# Fitting a minibinder to a DUF6891 protein

How can a small protein satisfy a surface that mixes aromatic rings, charged side chains and backbone groups in need of hydrogen bonds? This is the problem posed by a site on the DUF6891 domain-containing protein of Longimicrobium terrae.

Target sequence: MSLLRSWFSGERPPPPEPAVEASAGEGLDDLREWLVREIAAGFSDPDEIVEAAGDVFEGQLDRDVVQAEAERMLPGLLAAHAREEATWPETTDNDRLEAAFAELEDGGIVCRENFACCNNCGSAEIWAEVEAVNDIIPHVRGYVFYHMQDTESAVEGGGIYLSYGAVADTEDAPLAVARDVVSTLRDHGLRVEWNGEITRRIMVELDWKRRRRAAV

Starting binder: PPPPPPSRLIFFQFGDGDPVASAMLEIDADGEVTIKEISNDDDVLNDDDLIDELEEAIEKILEHLLKR

Structure prediction before any mutation:
Amino acid sequence: MSLLRSWFSGERPPPPEPAVEASAGEGLDDLREWLVREIAAGFSDPDEIVEAAGDVFEGQLDRDVVQAEAERMLPGLLAAHAREEATWPETTDNDRLEAAFAELEDGGIVCRENFACCNNCGSAEIWAEVEAVNDIIPHVRGYVFYHMQDTESAVEGGGIYLSYGAVADTEDAPLAVARDVVSTLRDHGLRVEWNGEITRRIMVELDWKRRRRAAV
Amino acid sequence: PPPPPPSRLIFFQFGDGDPVASAMLEIDADGEVTIKEISNDDDVLNDDDLIDELEEAIEKILEHLLKR
Repeated sequence: MSLLRSWFSGERPPPPEPAVEASAGEGLDDLREWLVREIAAGFSDPDEIVEAAGDVFEGQLDRDVVQAEAERMLPGLLAAHAREEATWPETTDNDRLEAAFAELEDGGIVCRENFACCNNCGSAEIWAEVEAVNDIIPHVRGYVFYHMQDTESAVEGGGIYLSYGAVADTEDAPLAVARDVVSTLRDHGLRVEWNGEITRRIMVELDWKRRRRAAV
Repeated sequence: PPPPPPSRLIFFQFGDGDPVASAMLEIDADGEVTIKEISNDDDVLNDDDLIDELEEAIEKILEHLLKR
């Protein structure tokens, strides 16, 4: 009097085609939107984007389906993005940020873009970068970075938050690093918000327009 | 002869979002850590998470500073 009796009653539900197609269609729309954001972020080449898509959509769509669809969509999405890049000013806020970071590096502040998955990981892992630079340049003063989740927010129009730290001789050294980061960013034409507190990250009102480097 | 590394005073931020938590550490040549300051403005982290994240951060930082 189990499942077999139910089947024998002669009523058969319609194929799940509508639900499956709707779910696949919604999942592929989410994939397309994610691909657009990853392209705009500009840190991953196409092969890396395809690989990451399989990880991001794990449990939502079959990995082989996700990666095949990403490979199919990417050429058109990359071409559309390249057309958007052609409309951008000669100098973007991302260019200004890169120039400011280069100046800070010359001054002994280690700068990293799109560094680590989050602040906790980045604030620990950055010390390997600090030590590597300190092997070359004596008197590294500290660091500044934004992580991958900061990048995601910036691509969506949220500006960017910078995390910072210091190698201190005094308790005021962290504030000195932050003040120099803020001053240098402003000198390069960026709008920066920071209230002077060491428990606040530095916010840059950055119009995210990062030109993609040549595809591998 | 190369002297042992002197004690280092370092500052870092931890926790996600804004505001963040922060700490100032003194690390001696033997890797002994003295916590000089902790800031957790607006209770960004509850007390248990603050301790756990700080301890994890210290452990990972030491791996990078003392492994070499």

All structures and effects on binding here are computed predictions, not measurements. Each step alters the template, meaning the best design so far. Binder residues run from 1 to 68, and every residue numbered above 100 belongs to the target.

## Step 1: F12L and I61T

Problem: The binder's F12 grazes target W127, Y143 and Y164, while helix residue I61 rests on A124 and W127. Should we expect F12L with I61T to improve the binder?

Solution: No, expect a steep decline. T61 loses A124, L12 only brushes Y143, and the salt bridge from R8 to E131 disappears. Poorer hydrophobic packing may be responsible, though neither substitution is isolated.

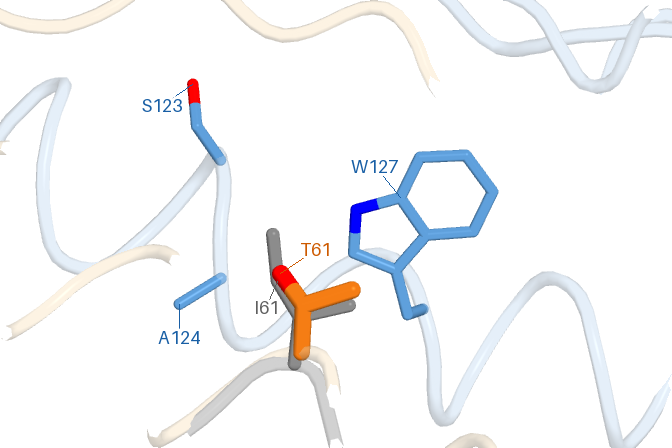
I61T is shown with the old side chain gray, the new one orange, and target S123, A124 and W127 blue. These views use one predicted model apiece and draw its polar contacts as dashes; the text goes by what most predictions agree on, which may be fewer bonds.

## Step 2: L65D

Problem: L65, late in the helix, lies against target W127 and E131. How does L65D affect complex formation?

Solution: It is predicted to be strongly disfavoured. Aspartate gives up that packing and puts a negative charge near E131, which probably repels it.

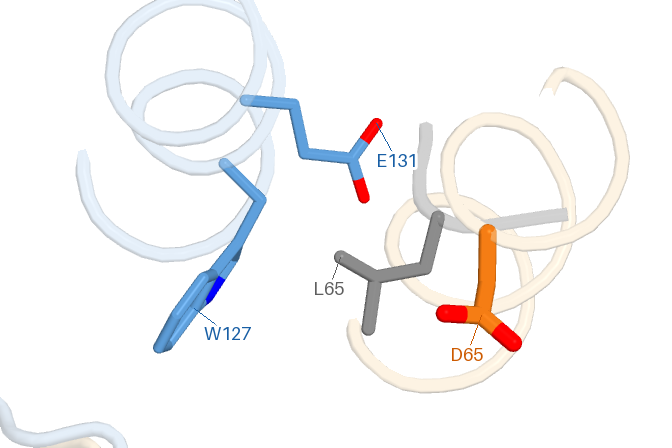
L65D is shown with target W127 and E131.

## Step 3: F12L and S39N

Problem: F12 lightly touches the target's aromatic rings, and S39, on the third strand, skims I198 and T199. Is binding better or worse with F12L and S39N?

Solution: Neither; predicted binding is about equal. L12 settles on W127 and N39 on T199, but losses elsewhere, including the R8 salt bridge, may offset these gains.

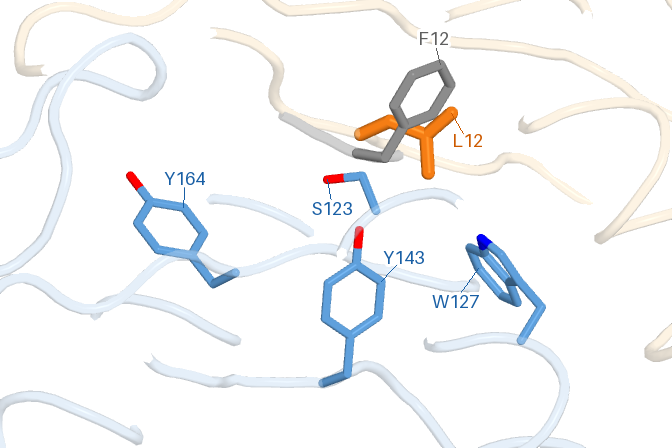
F12L is shown with target S123, W127, Y143 and Y164.

## Step 4: F11W and H64V

Problem: F11, on the first strand, nestles among target Y164, G165, P174 and I198, and helix residue H64 covers W127 and A128. What happens with F11W and H64V?

Solution: Binding is predicted to stay level. W11 keeps the backbone hydrogen bond to A166 and still reaches P174 and I198, while V64 retains histidine's partners. Both seem to be adequate stand-ins.

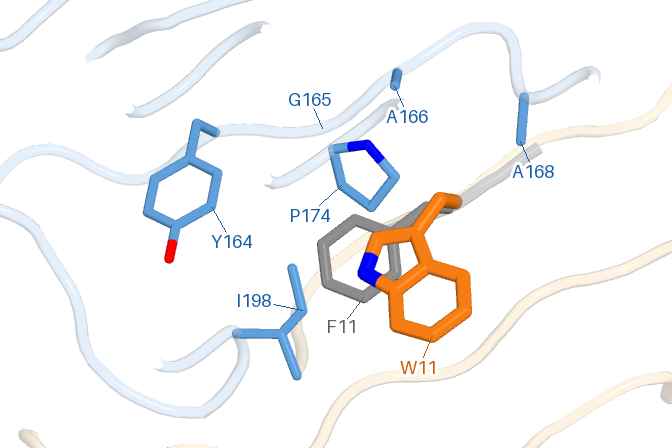
F11W is shown with target Y164, A166, P174 and I198.

## Step 5: I61F

Problem: I61 sits against target A124 and W127. Would I61F mature affinity?

Solution: No, predicted affinity erodes sharply. Phenylalanine keeps W127 but loses A124, suggesting that shape matters here as well as hydrophobicity.

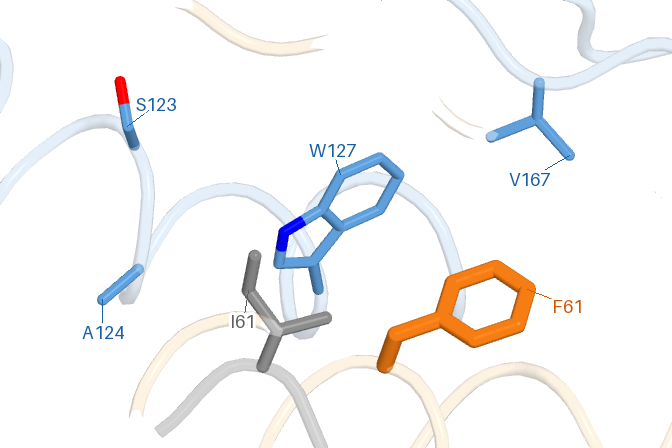
I61F is shown with target S123, A124, W127 and V167.

## Step 6: R8M and I61S

Problem: R8, on the first strand, pairs with target E131, and I61 spans A124 and W127. What do R8M and I61S do to affinity?

Solution: They are predicted to reduce it greatly. M8 trades the salt bridge for contact with V167, and the small S61 hardly reaches W127. Either loss could contribute.

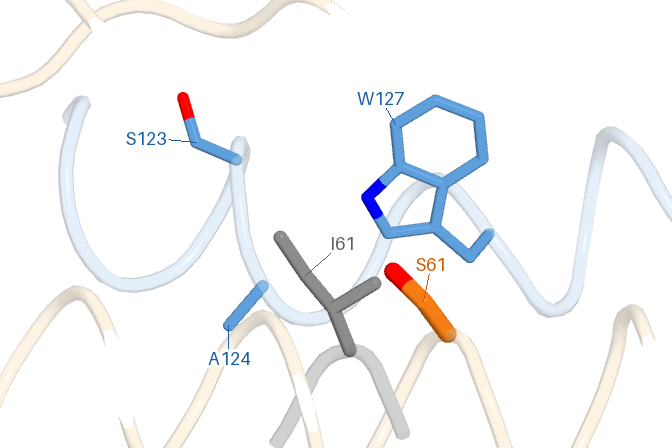
I61S is shown with target S123, A124 and W127.

## Step 7: D18E and S22D

Problem: Loop residue D18 touches target Y161, forms a salt bridge with R200 and hydrogen-bonds to the R201 backbone. S22, on the second strand, brushes I198 and T199. Should D18E with S22D help?

Solution: No, expect a large decline. The binder cannot be placed reliably, so no contacts are available to explain it.

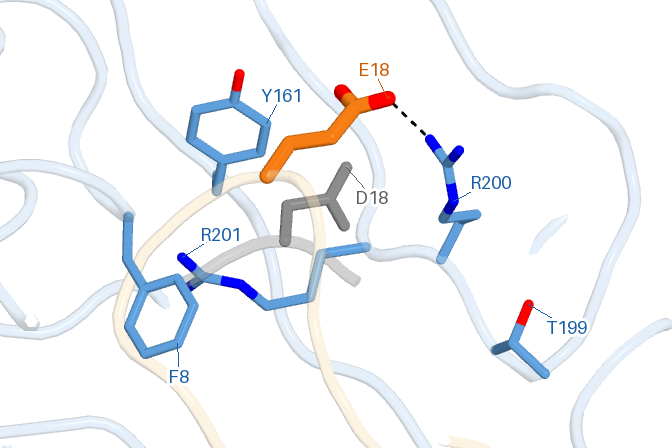
D18E is shown with target Y161, T199, R200 and R201.

## Step 8: S39I

Problem: S39 only just reaches the target loop at I198 and T199. How does S39I affect complex formation?

Solution: It is predicted to be favoured, and S39I enters the template. Isoleucine packs against T199, probably because its larger, branched side chain fills space that serine leaves open. Asparagine also reaches T199 in step 3, alongside F12L, without a gain, so nonpolar character may matter.

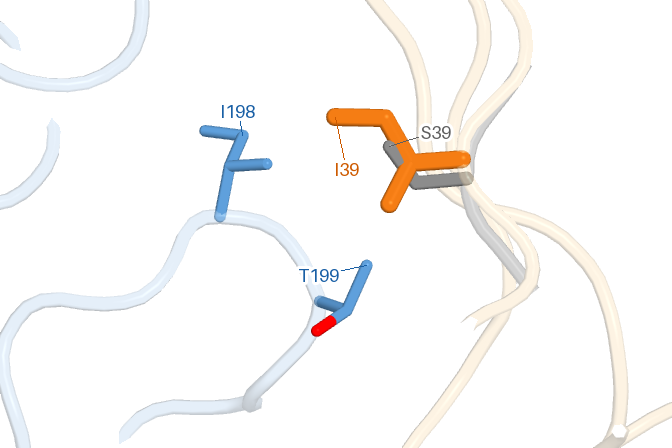
S39I is shown with target I198 and T199.

## Step 9: Q13D

Problem: Q13, on the first strand, lies against target Y164. Its side chain hydrogen-bonds to that residue and to the backbone of Y164 and I198, while its own backbone bonds to S123. Is binding better or worse with Q13D?

Solution: Far worse, by prediction, and the binding arrangement becomes uncertain. Aspartate is shorter and lacks glutamine's hydrogen-bond donor, so it probably cannot sustain this network.

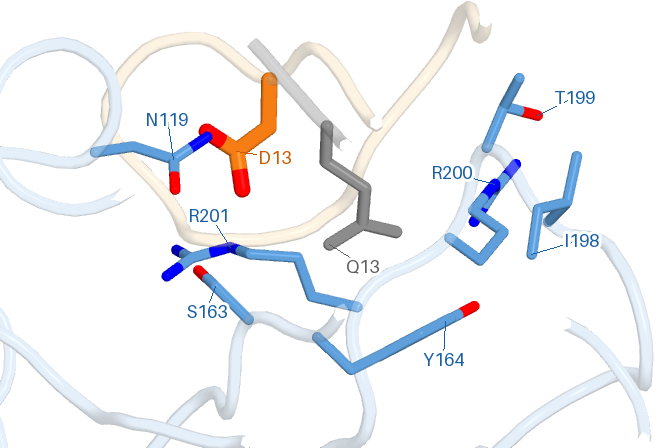
Q13D is laid onto the earlier design's pose, with target S163, Y164, I198 and R200.

## Step 10: Q13L

Problem: Q13 links target Y164 and I198. What happens to binding with Q13L?

Solution: It is predicted to deteriorate badly, with no dependable model of the complex. Leucine offers similar bulk without polar groups, which points to the amide as the important feature.

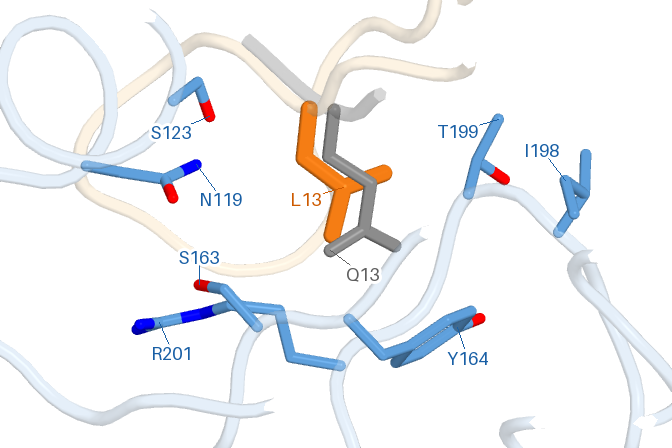
Q13L is shown with target S123, S163, Y164 and I198.

## Step 11: I10H

Problem: I10, on the first strand, leans on target W127. Would I10H mature affinity?

Solution: No, modelled affinity erodes. Histidine keeps W127 and adds V167, but I61 loses A124 and L65 loses E131. The polar ring may disturb how the binder's helix sits.

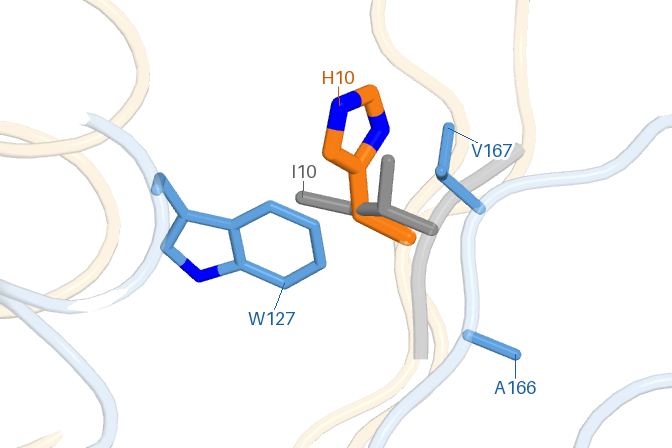
I10H is shown with target W127, A166 and V167.

## Step 12: Q13F and D18P

Problem: Q13 bonds to target Y164 and I198, and D18 engages Y161, R200 and R201. What do Q13F and D18P do to affinity?

Solution: A large reduction is predicted, and the binder's position is unresolved. Both substitutions remove hydrogen-bonding side chains, so either could be responsible.

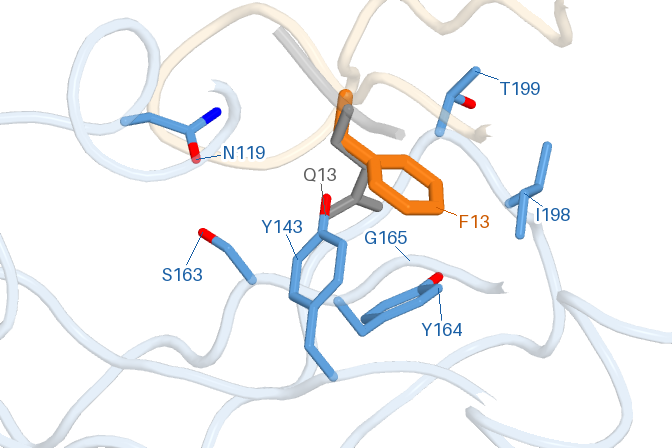
Q13F is laid onto the earlier design's pose, with target Y143, Y164, G165 and I198.

## Step 13: Q13F and K60H

Problem: Q13 sits against target Y164, and helix residue K60 against A124. Should we expect improvement from Q13F with K60H?

Solution: No, expect a severe decline, again without a trustworthy placement. Loss of the glutamine amide would fit the other results at position 13, although K60H may contribute.

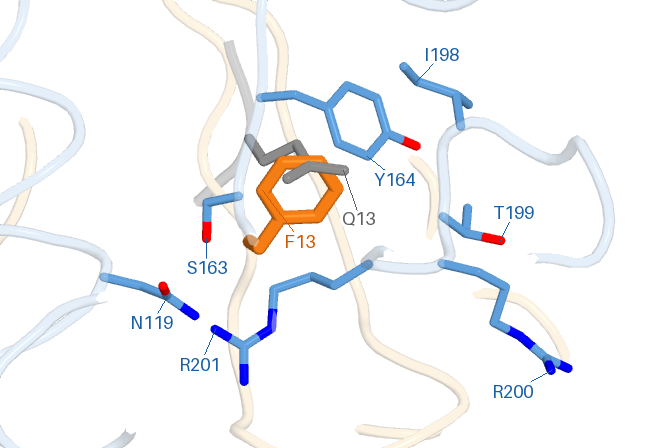
Q13F is shown with target S163, Y164, I198 and R200.

## Step 14: L9K and A57V

Problem: L9, on the first strand, touches target A168 and pairs with its backbone. Helix residue A57 has no lasting target contact. How do L9K and A57V affect complex formation?

Solution: It is predicted to be favoured, and both join the template. K9 preserves the A168 interactions, and V57 reaches N120. Elsewhere, M24 meets A168 and D42 forms a salt bridge with R200. Valine may fill a gap, and lysine may suit the acidic surroundings near E171, but their contributions cannot be separated.

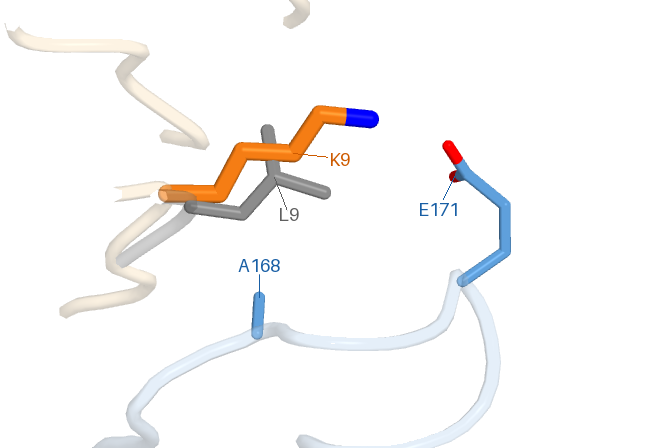
L9K is shown with target A168 and E171.

## Step 15: V20I and K60H

Problem: Loop residue V20 lies on target T199 and R201, pairing with the T199 backbone, and K60 contacts A124. Is binding better or worse with V20I and K60H?

Solution: It is predicted to be worse. Both positions keep their partners, but the G17 hydrogen bond to R201 and the D42 salt bridge vanish. Extra bulk might shift the binder's loop, though K60H could also matter.

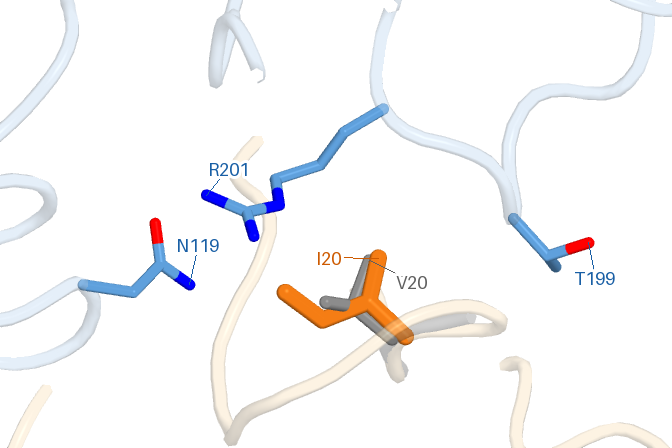
V20I is shown with target N119, T199 and R201.

## Step 16: I61F

Problem: I61 still rests on target A124 and W127, now with V57 a helical turn away. What happens with I61F on this template?

Solution: Binding is expected to deteriorate. F61 keeps both partners this time, but L65 loses W127 and E131. As in step 5, accommodating the ring seems to cost packing along the helix.

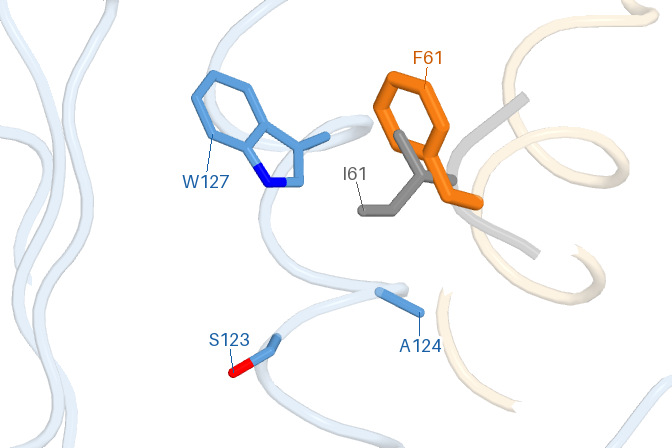
I61F is shown with target S123, A124 and W127.

## Step 17: P2L and E53Q

Problem: P2, in the opening loop, makes no regular target contact, while helix residue E53 hydrogen-bonds to N120. Would P2L with E53Q mature affinity?

Solution: No, predicted affinity stays flat, and the template is unchanged. L2 remains unengaged and Q53 keeps the N120 bond, which apparently needs no charge. The D42 salt bridge is lost without evident cost.

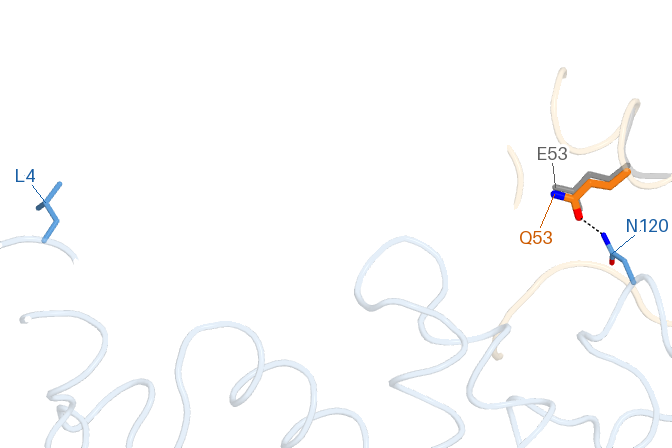
E53Q is shown with target N120.

## What does this target want from a binder?

The best design is that of step 14, which carries L9K, S39I and A57V and is predicted to bind better than the start.

Final binder: PPPPPPSRKIFFQFGDGDPVASAMLEIDADGEVTIKEIINDDDVLNDDDLIDELEEVIEKILEHLLKR

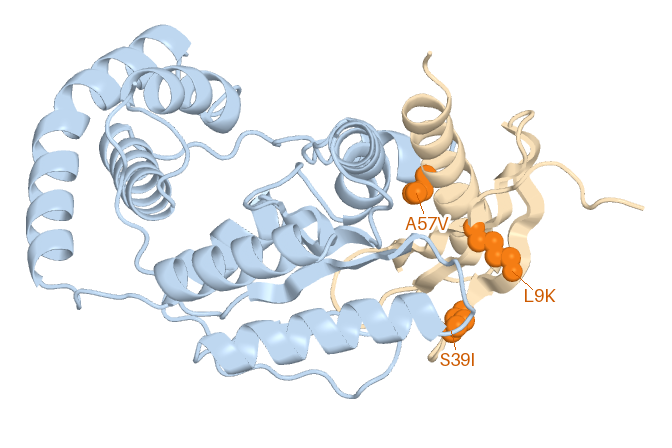
The final complex is shown with the target pale blue, the binder pale orange, and side chains that differ from the start as orange spheres.

The predictions favour a first strand that pairs with the target backbone at A166 and A168, with an aromatic residue at binder position 11 and, especially, glutamine at 13. Around target W127, they favour aliphatic side chains: isoleucine at 10 and 61, and leucine at 65. Along the target loop from I198 to R201, they favour nonpolar isoleucine at 39 and keeping D18 and V20, although those two are only varied in combinations. Lysine at 9 and valine at 57 are favoured as a pair.

Positions 12, 53 and 64 appear to tolerate some change. The predictions argue against removing the amide at 13, placing histidine at 10, using a small polar or bulky aromatic residue at 61, and putting an acid at 65 beside target E131.